The target was an excisionase family DNA-binding protein from Maribacter. Its site combined a glutamate-rich helix with neighbouring strands and loops that offered hydrophobic side chains, charges and exposed backbone.

Target sequence: MLKKTTQVDHVSAEDLTRTILDGVEQKINAFEERLTSKEPPEFLNRNQVANYLGISLPTVHDWSKKGILKPYKIGNRVRYRREDIIATLERSRES

Starting nanobody: QVQLQESGGGLVQPGGSLRLSCAASGTRRLSYKVGWYRQAPGKERELVASISRSGNTVYAESVEGRFTISRDNVKNTLYLQMNSLKPEDTAMYYCRDLYRNSWGQGTQVTVSS

All structures and outcomes were computed rather than measured, with each effect judged by comparing predicted interfaces. Residues are numbered sequentially along each chain, not by an antibody scheme.

In the starting model, the binder's CDR1 and R53 of CDR2 met the helix. Binder V58 rested on target F43, Y72 and I74, while the backbones of binder Y59 and E61 paired with those of target K73 and P71. Each variant was built on the best design so far, called the parent sequence.

The R53I/V58T variant ranked far lower than the starting nanobody. Binder R53 had lain against target N29, and V58 against the hydrophobic patch. Threonine has valine's shape but swaps a methyl for a hydroxyl, which may be costly to bury. The variant had no reliable pose, and the two effects could not be separated.

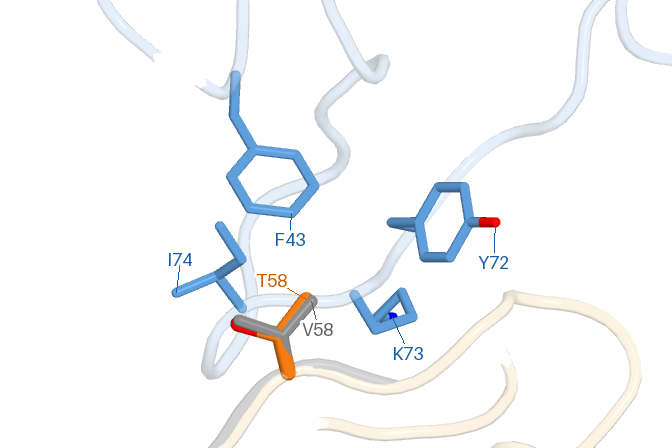
V58T laid onto the parent's pose by target F43, Y72 and I74, with the old side chain gray, the new one orange and target residues blue. Here and below, any dashes link polar atoms that lie close in one sampled model; the text goes by what most predictions agree on, which may be fewer bonds.

L98N was predicted to bind better and became the parent sequence. Neither leucine nor the polar asparagine held a steady contact with the target from this CDR3 position, so the contacts did not explain the gain.

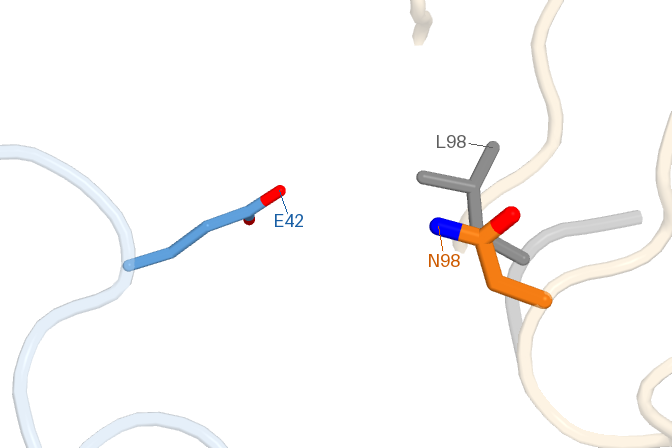
L98N, shown with target E42.

Y32H/V58T was predicted to diminish binding sharply. In CDR1, Y32 had covered target E32, E33 and T36 and hydrogen-bonded to T36. Histidine offered a smaller ring, while threonine again brought polarity to binder position 58. Either could explain why the complex was no longer modelled with confidence.

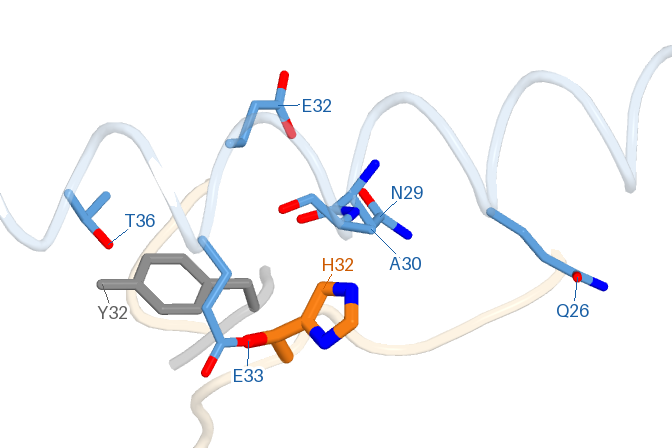
Y32H with target N29, E32, E33 and T36.

R28L/V58D ranked far below the parent sequence. Leucine removed the salt bridge from R28 of CDR1 to target D22, and aspartate put a charge where valine had met the hydrophobic patch. Stripping water from a carboxylate is expensive, a plausible reason that no dependable pose emerged.

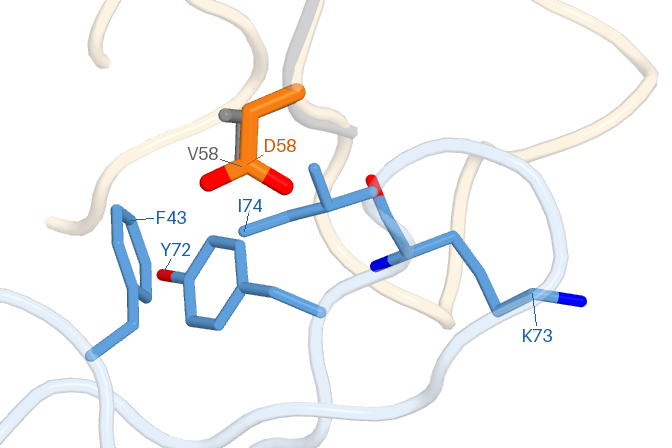
V58D on the parent's pose, beside target F43, Y72 and I74.

With R29E/S52E, predicted binding was much worse. Binder R29, in CDR1, had formed a hydrogen bond with target N29 and a salt bridge with E32, whereas S52 in CDR2 had no regular partner. The variant's placement was uncertain, but its added negative charge may have been repelled by the acidic helix.

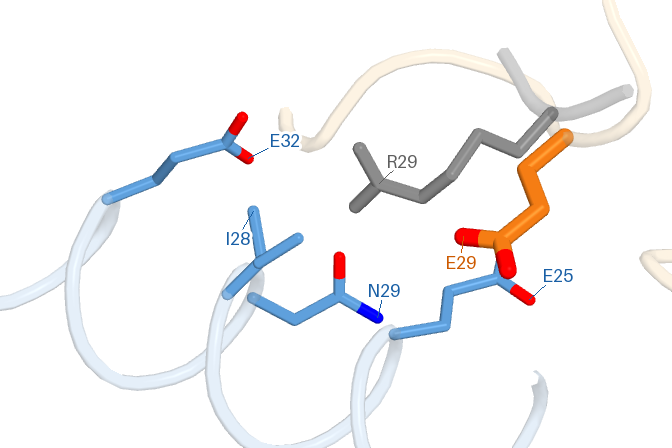
R29E overlaid on the parent's pose, with target E25, N29 and E32.

R28I ranked about level with the parent sequence and was not kept. The salt bridge to target D22 disappeared, as did the hydrogen bond from binder Y32 to target T36. Both were apparently dispensable, perhaps because water readily replaces exposed polar contacts.

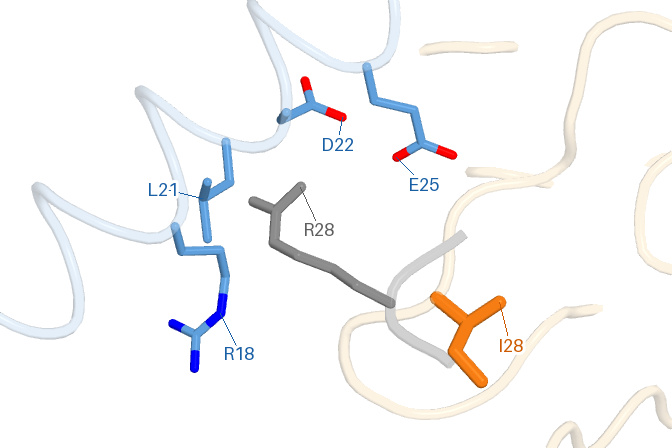
R28I near target R18, L21, D22 and E25.

The R29T/Y59D variant was predicted to bind far worse. Threonine lacked the reach and charge with which binder R29 had engaged target N29 and E32. In CDR2, Y59 had paired its backbone with target K73, a strand-like arrangement that aspartate tends to disfavor. No trustworthy pose showed which mattered more.

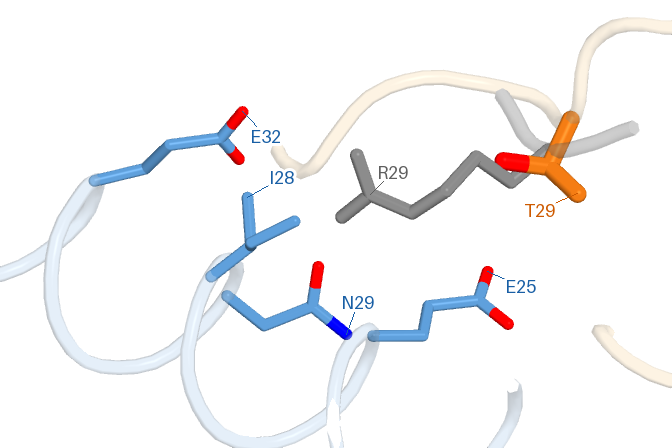
R29T placed on the parent's pose, near target N29 and E32.

K33N/R53T ranked much lower. Binder K33, in CDR1, had formed a salt bridge with target E42, and binder R53 a hydrogen bond with target N29. Both mutations traded a long, positive side chain for a short, neutral one, possibly a poorer match to this acidic surface. The new contacts remained uncertain.

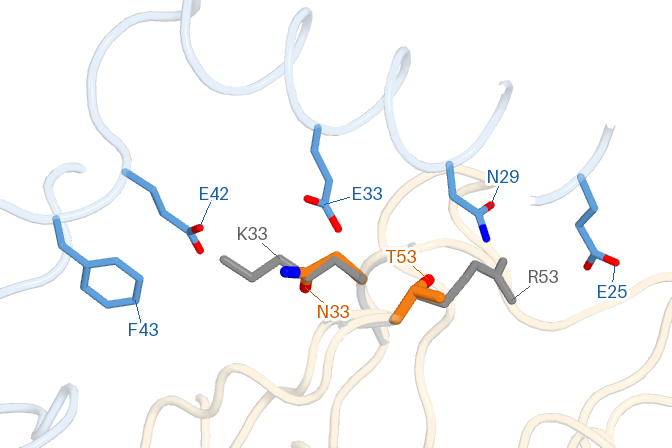
K33N and R53T on the parent's pose, with target N29, E33 and E42.

A large drop in predicted binding followed V58S/Y59F, which could not be placed reliably. Phenylalanine removed only a hydroxyl and could in principle keep the backbone bond to target K73. The small, polar serine was the likelier cause, since it offered little to target F43, Y72 and I74.

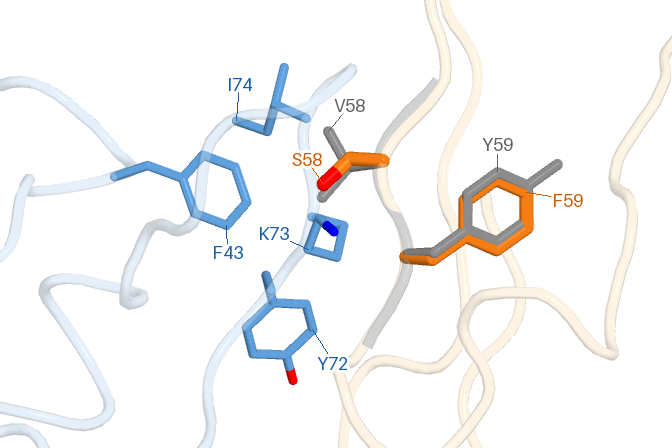
V58S and Y59F on the parent's pose, with target F43, Y72, K73 and I74.

Y32S/S52E left predicted binding essentially unchanged, so the parent sequence stayed. Serine gave up tyrosine's broad coverage of the helix but touched and hydrogen-bonded to target E33, while binder Y99 gained contact with target T36, perhaps compensating. Binder E52 found no steady partner. Its tolerance here suggested that R29E had been the main problem in R29E/S52E.

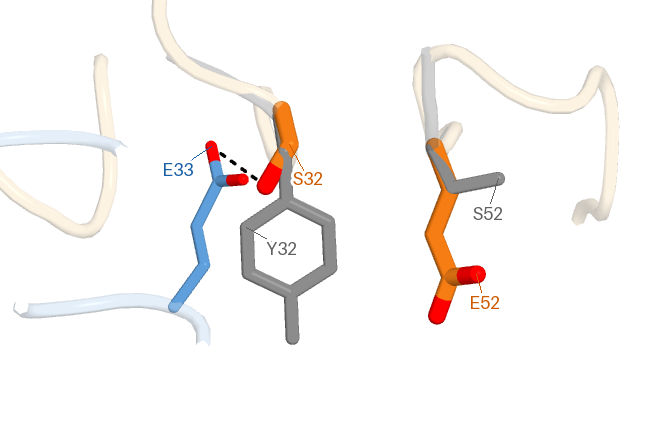
Y32S and S52E with target E33, the parent laid onto the new pose.

R53K/V58S fell far down the ranking and gave no convincing complex. Lysine kept the positive charge, though not necessarily arginine's hydrogen bond to target N29. Serine again took nonpolar surface away from the target's hydrophobic patch, adding to the suspicion that valine mattered there.

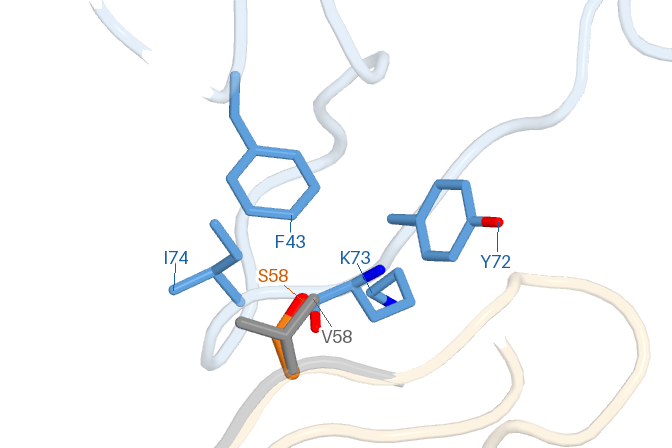
V58S superimposed on the parent's pose, by target F43, Y72 and I74.

R29V/Y59D was predicted to bind worse. Valine could not reproduce arginine's polar bonds to target N29 and E32, and aspartate again occupied the position that had paired with target K73. With the pose unresolved, it was unclear why the loss was milder than for R29T/Y59D.

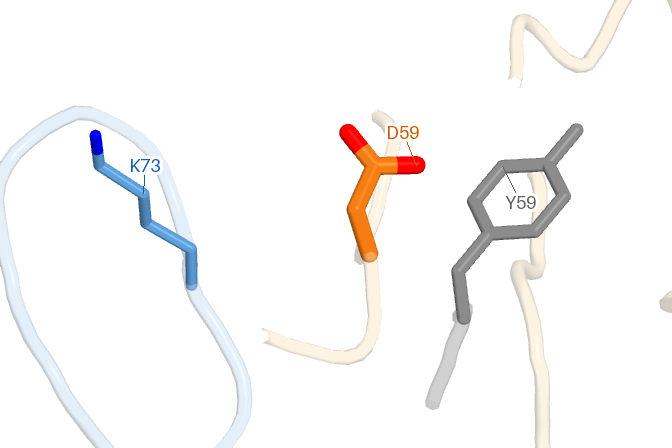
Y59D, shown with target K73.

For R53Y/V58L, the ranking was far lower and the binding geometry uncertain. Tyrosine removed the binder's charge near target N29. Leucine remained hydrophobic but is larger than valine and branches farther from the backbone, so the target's patch may have required a particular shape as well.

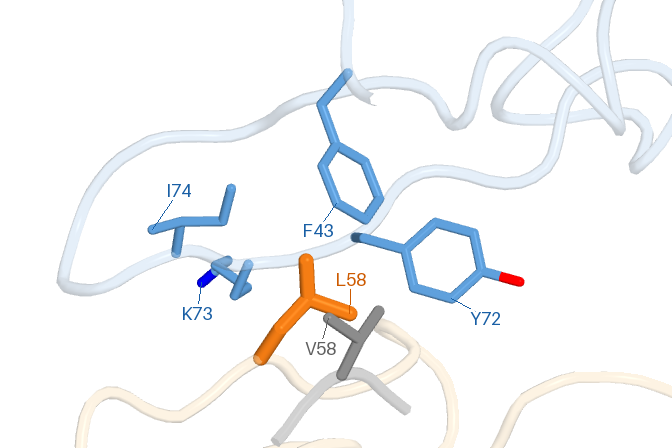
V58L beside target F43, Y72 and I74.

R29P/V58T was expected to weaken binding greatly. Proline removed the side chain that had bonded to target N29 and E32 and may have constrained CDR1. Threonine again placed a hydroxyl at the position facing the patch. Like the earlier V58T variants, this one lacked a credible pose.

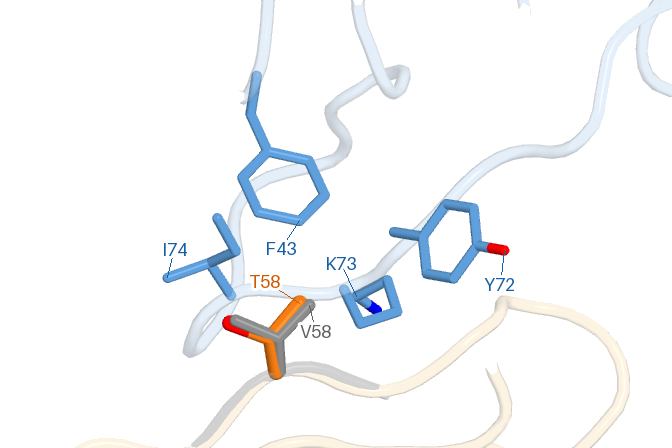
V58T set onto the parent's pose, with target F43, Y72 and I74.

T57P/Y59I was predicted to boost binding, and both mutations joined L98N in the parent sequence. In CDR2, residue 57 still only grazed target K73 and I74, and I59 kept the backbone bond to K73, while binder E61 stopped packing against that lysine. The contacts did not account for the gain. Proline's rigidity and isoleucine's preference for strands may have steadied the segment around binder V58.

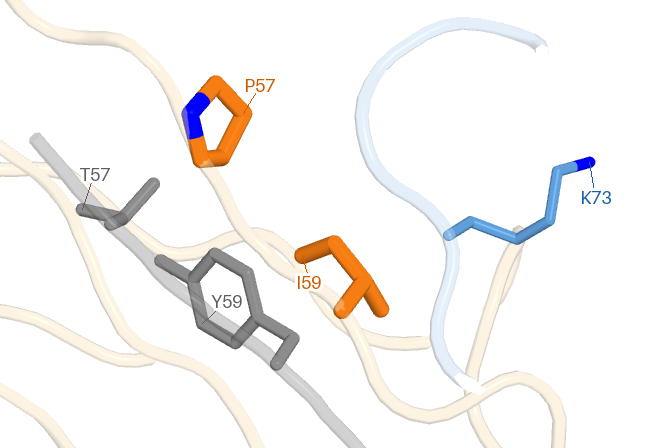
T57P and Y59I with target K73.

Y32I/S52Q ranked higher than this new parent sequence and was carried forward. Binder I32 lay against target E32 and E33 but no longer reached T36, and binder Q52 made no lasting contact. Elsewhere, N56 of CDR2 settled against target I74 and G75. A subtle reseating may have helped, though neither mutation could be credited alone.

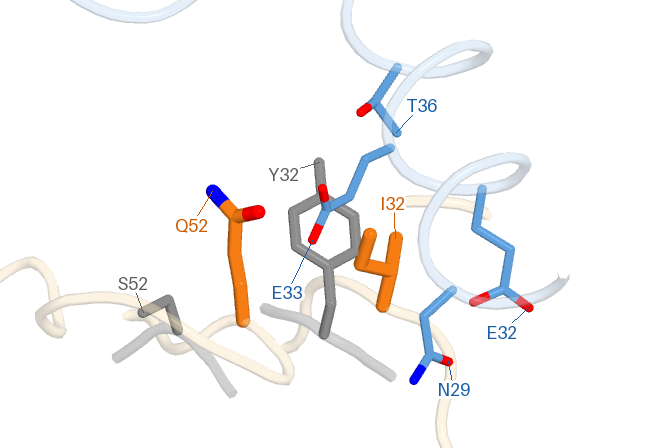
Y32I and S52Q with target N29, E32, E33 and T36.

R29Y/I59R was predicted to diminish binding. Tyrosine leaned on target E25 in place of arginine's hydrogen bond to target N29. Binder R59 kept the backbone bond to target K73, and binder E61 regained contact there. However, binder E44 and R53 lost salt bridges to target R91 and E32, respectively, and binder N56 left target I74, suggesting a disturbance beyond the mutated positions.

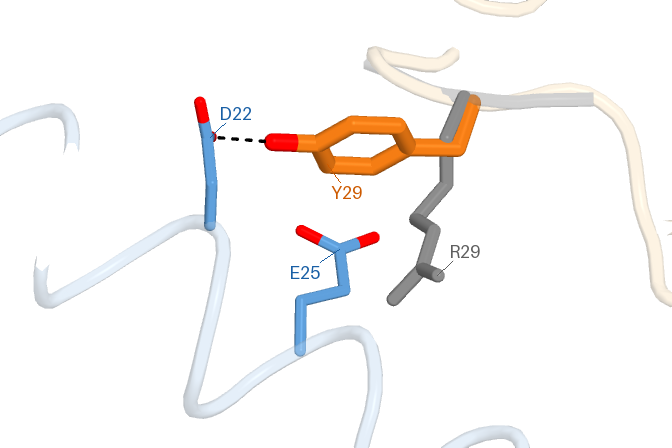
R29Y near target D22 and E25, the parent laid onto the new pose.

The R53Y/I59Y variant ranked far lower. Binder Y53 still touched target N29 but could not form arginine's salt bridge with E32. The restored Y59 kept its backbone bond, yet binder N56 lost contact with target I74 and G75. The drop may have reflected a bulky ring beside the helix, the loss of isoleucine, or both.

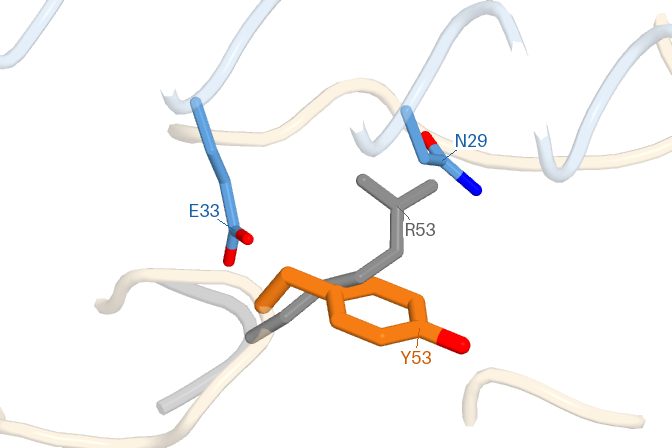
R53Y near target N29 and E33, the parent overlaid on the new pose.

R53G/Y99L was predicted to bind better and was kept. Glycine gave up the contact with target N29 and the salt bridge to E32, only brushing E33. In CDR3, L99 touched target E32 as well as T36, which tyrosine had already reached. Binder I32 gained contact with target N29, binder Q52 packed against and hydrogen-bonded to target T36, and binder R96 no longer sat near the like charge of target R81. Smaller side chains may have let the helix fit more snugly, outweighing the lost salt bridge.

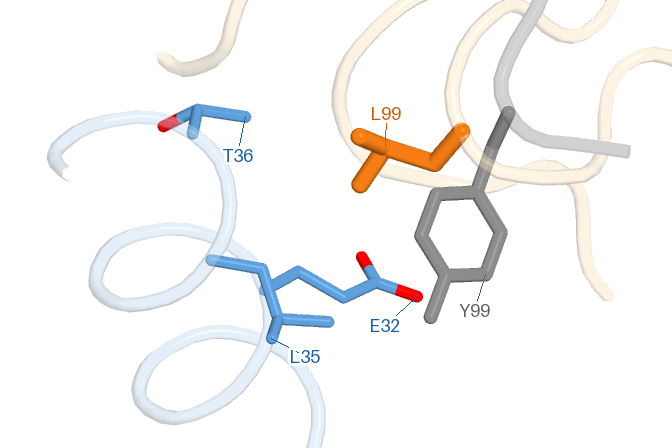
Y99L with target E32, L35 and T36.

That variant, Y32I/S52Q/R53G/T57P/Y59I/L98N/Y99L relative to the start, was the best overall. It ranked far higher than the starting nanobody, and its interface was predicted with moderate confidence.

Final sequence: QVQLQESGGGLVQPGGSLRLSCAASGTRRLSIKVGWYRQAPGKERELVASIQGSGNPVIAESVEGRFTISRDNVKNTLYLQMNSLKPEDTAMYYCRDNLRNSWGQGTQVTVSS

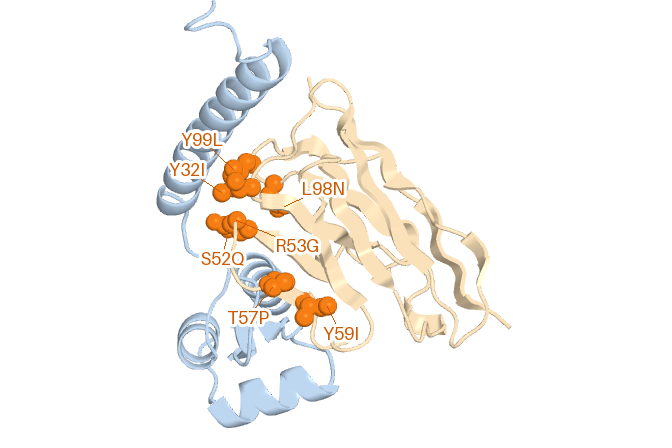
The final complex, with the target pale blue, the binder pale orange and side chains that differ from the start as orange spheres.

On the target's strands, the predictions favored a compact hydrophobic anchor beside backbone pairing. Binder V58 and L47 covered the patch around target F43 and Y72, while binder I59 and E61 bonded to the backbone of target K73 and P71. Proline at binder position 57 with isoleucine at 59 suited this segment. Binder K33, E46 and E64 supplied complementary charges to target E42, K70 and K73, respectively, although none was tested alone.

Along the helix, the predictions favored positive binder residues R29 and R100 near target E32, aliphatic side chains at binder positions 32 and 99, and glutamine at 52 beside glycine at 53. Away from steady contact, binder position 98 did better as asparagine than as leucine, and R28's salt bridge was expendable. The changes to avoid were replacing binder V58 or R29, or introducing aspartate at 59 or tyrosine at 53. Every variant carrying one of these ranked lower, though always in the company of a second mutation.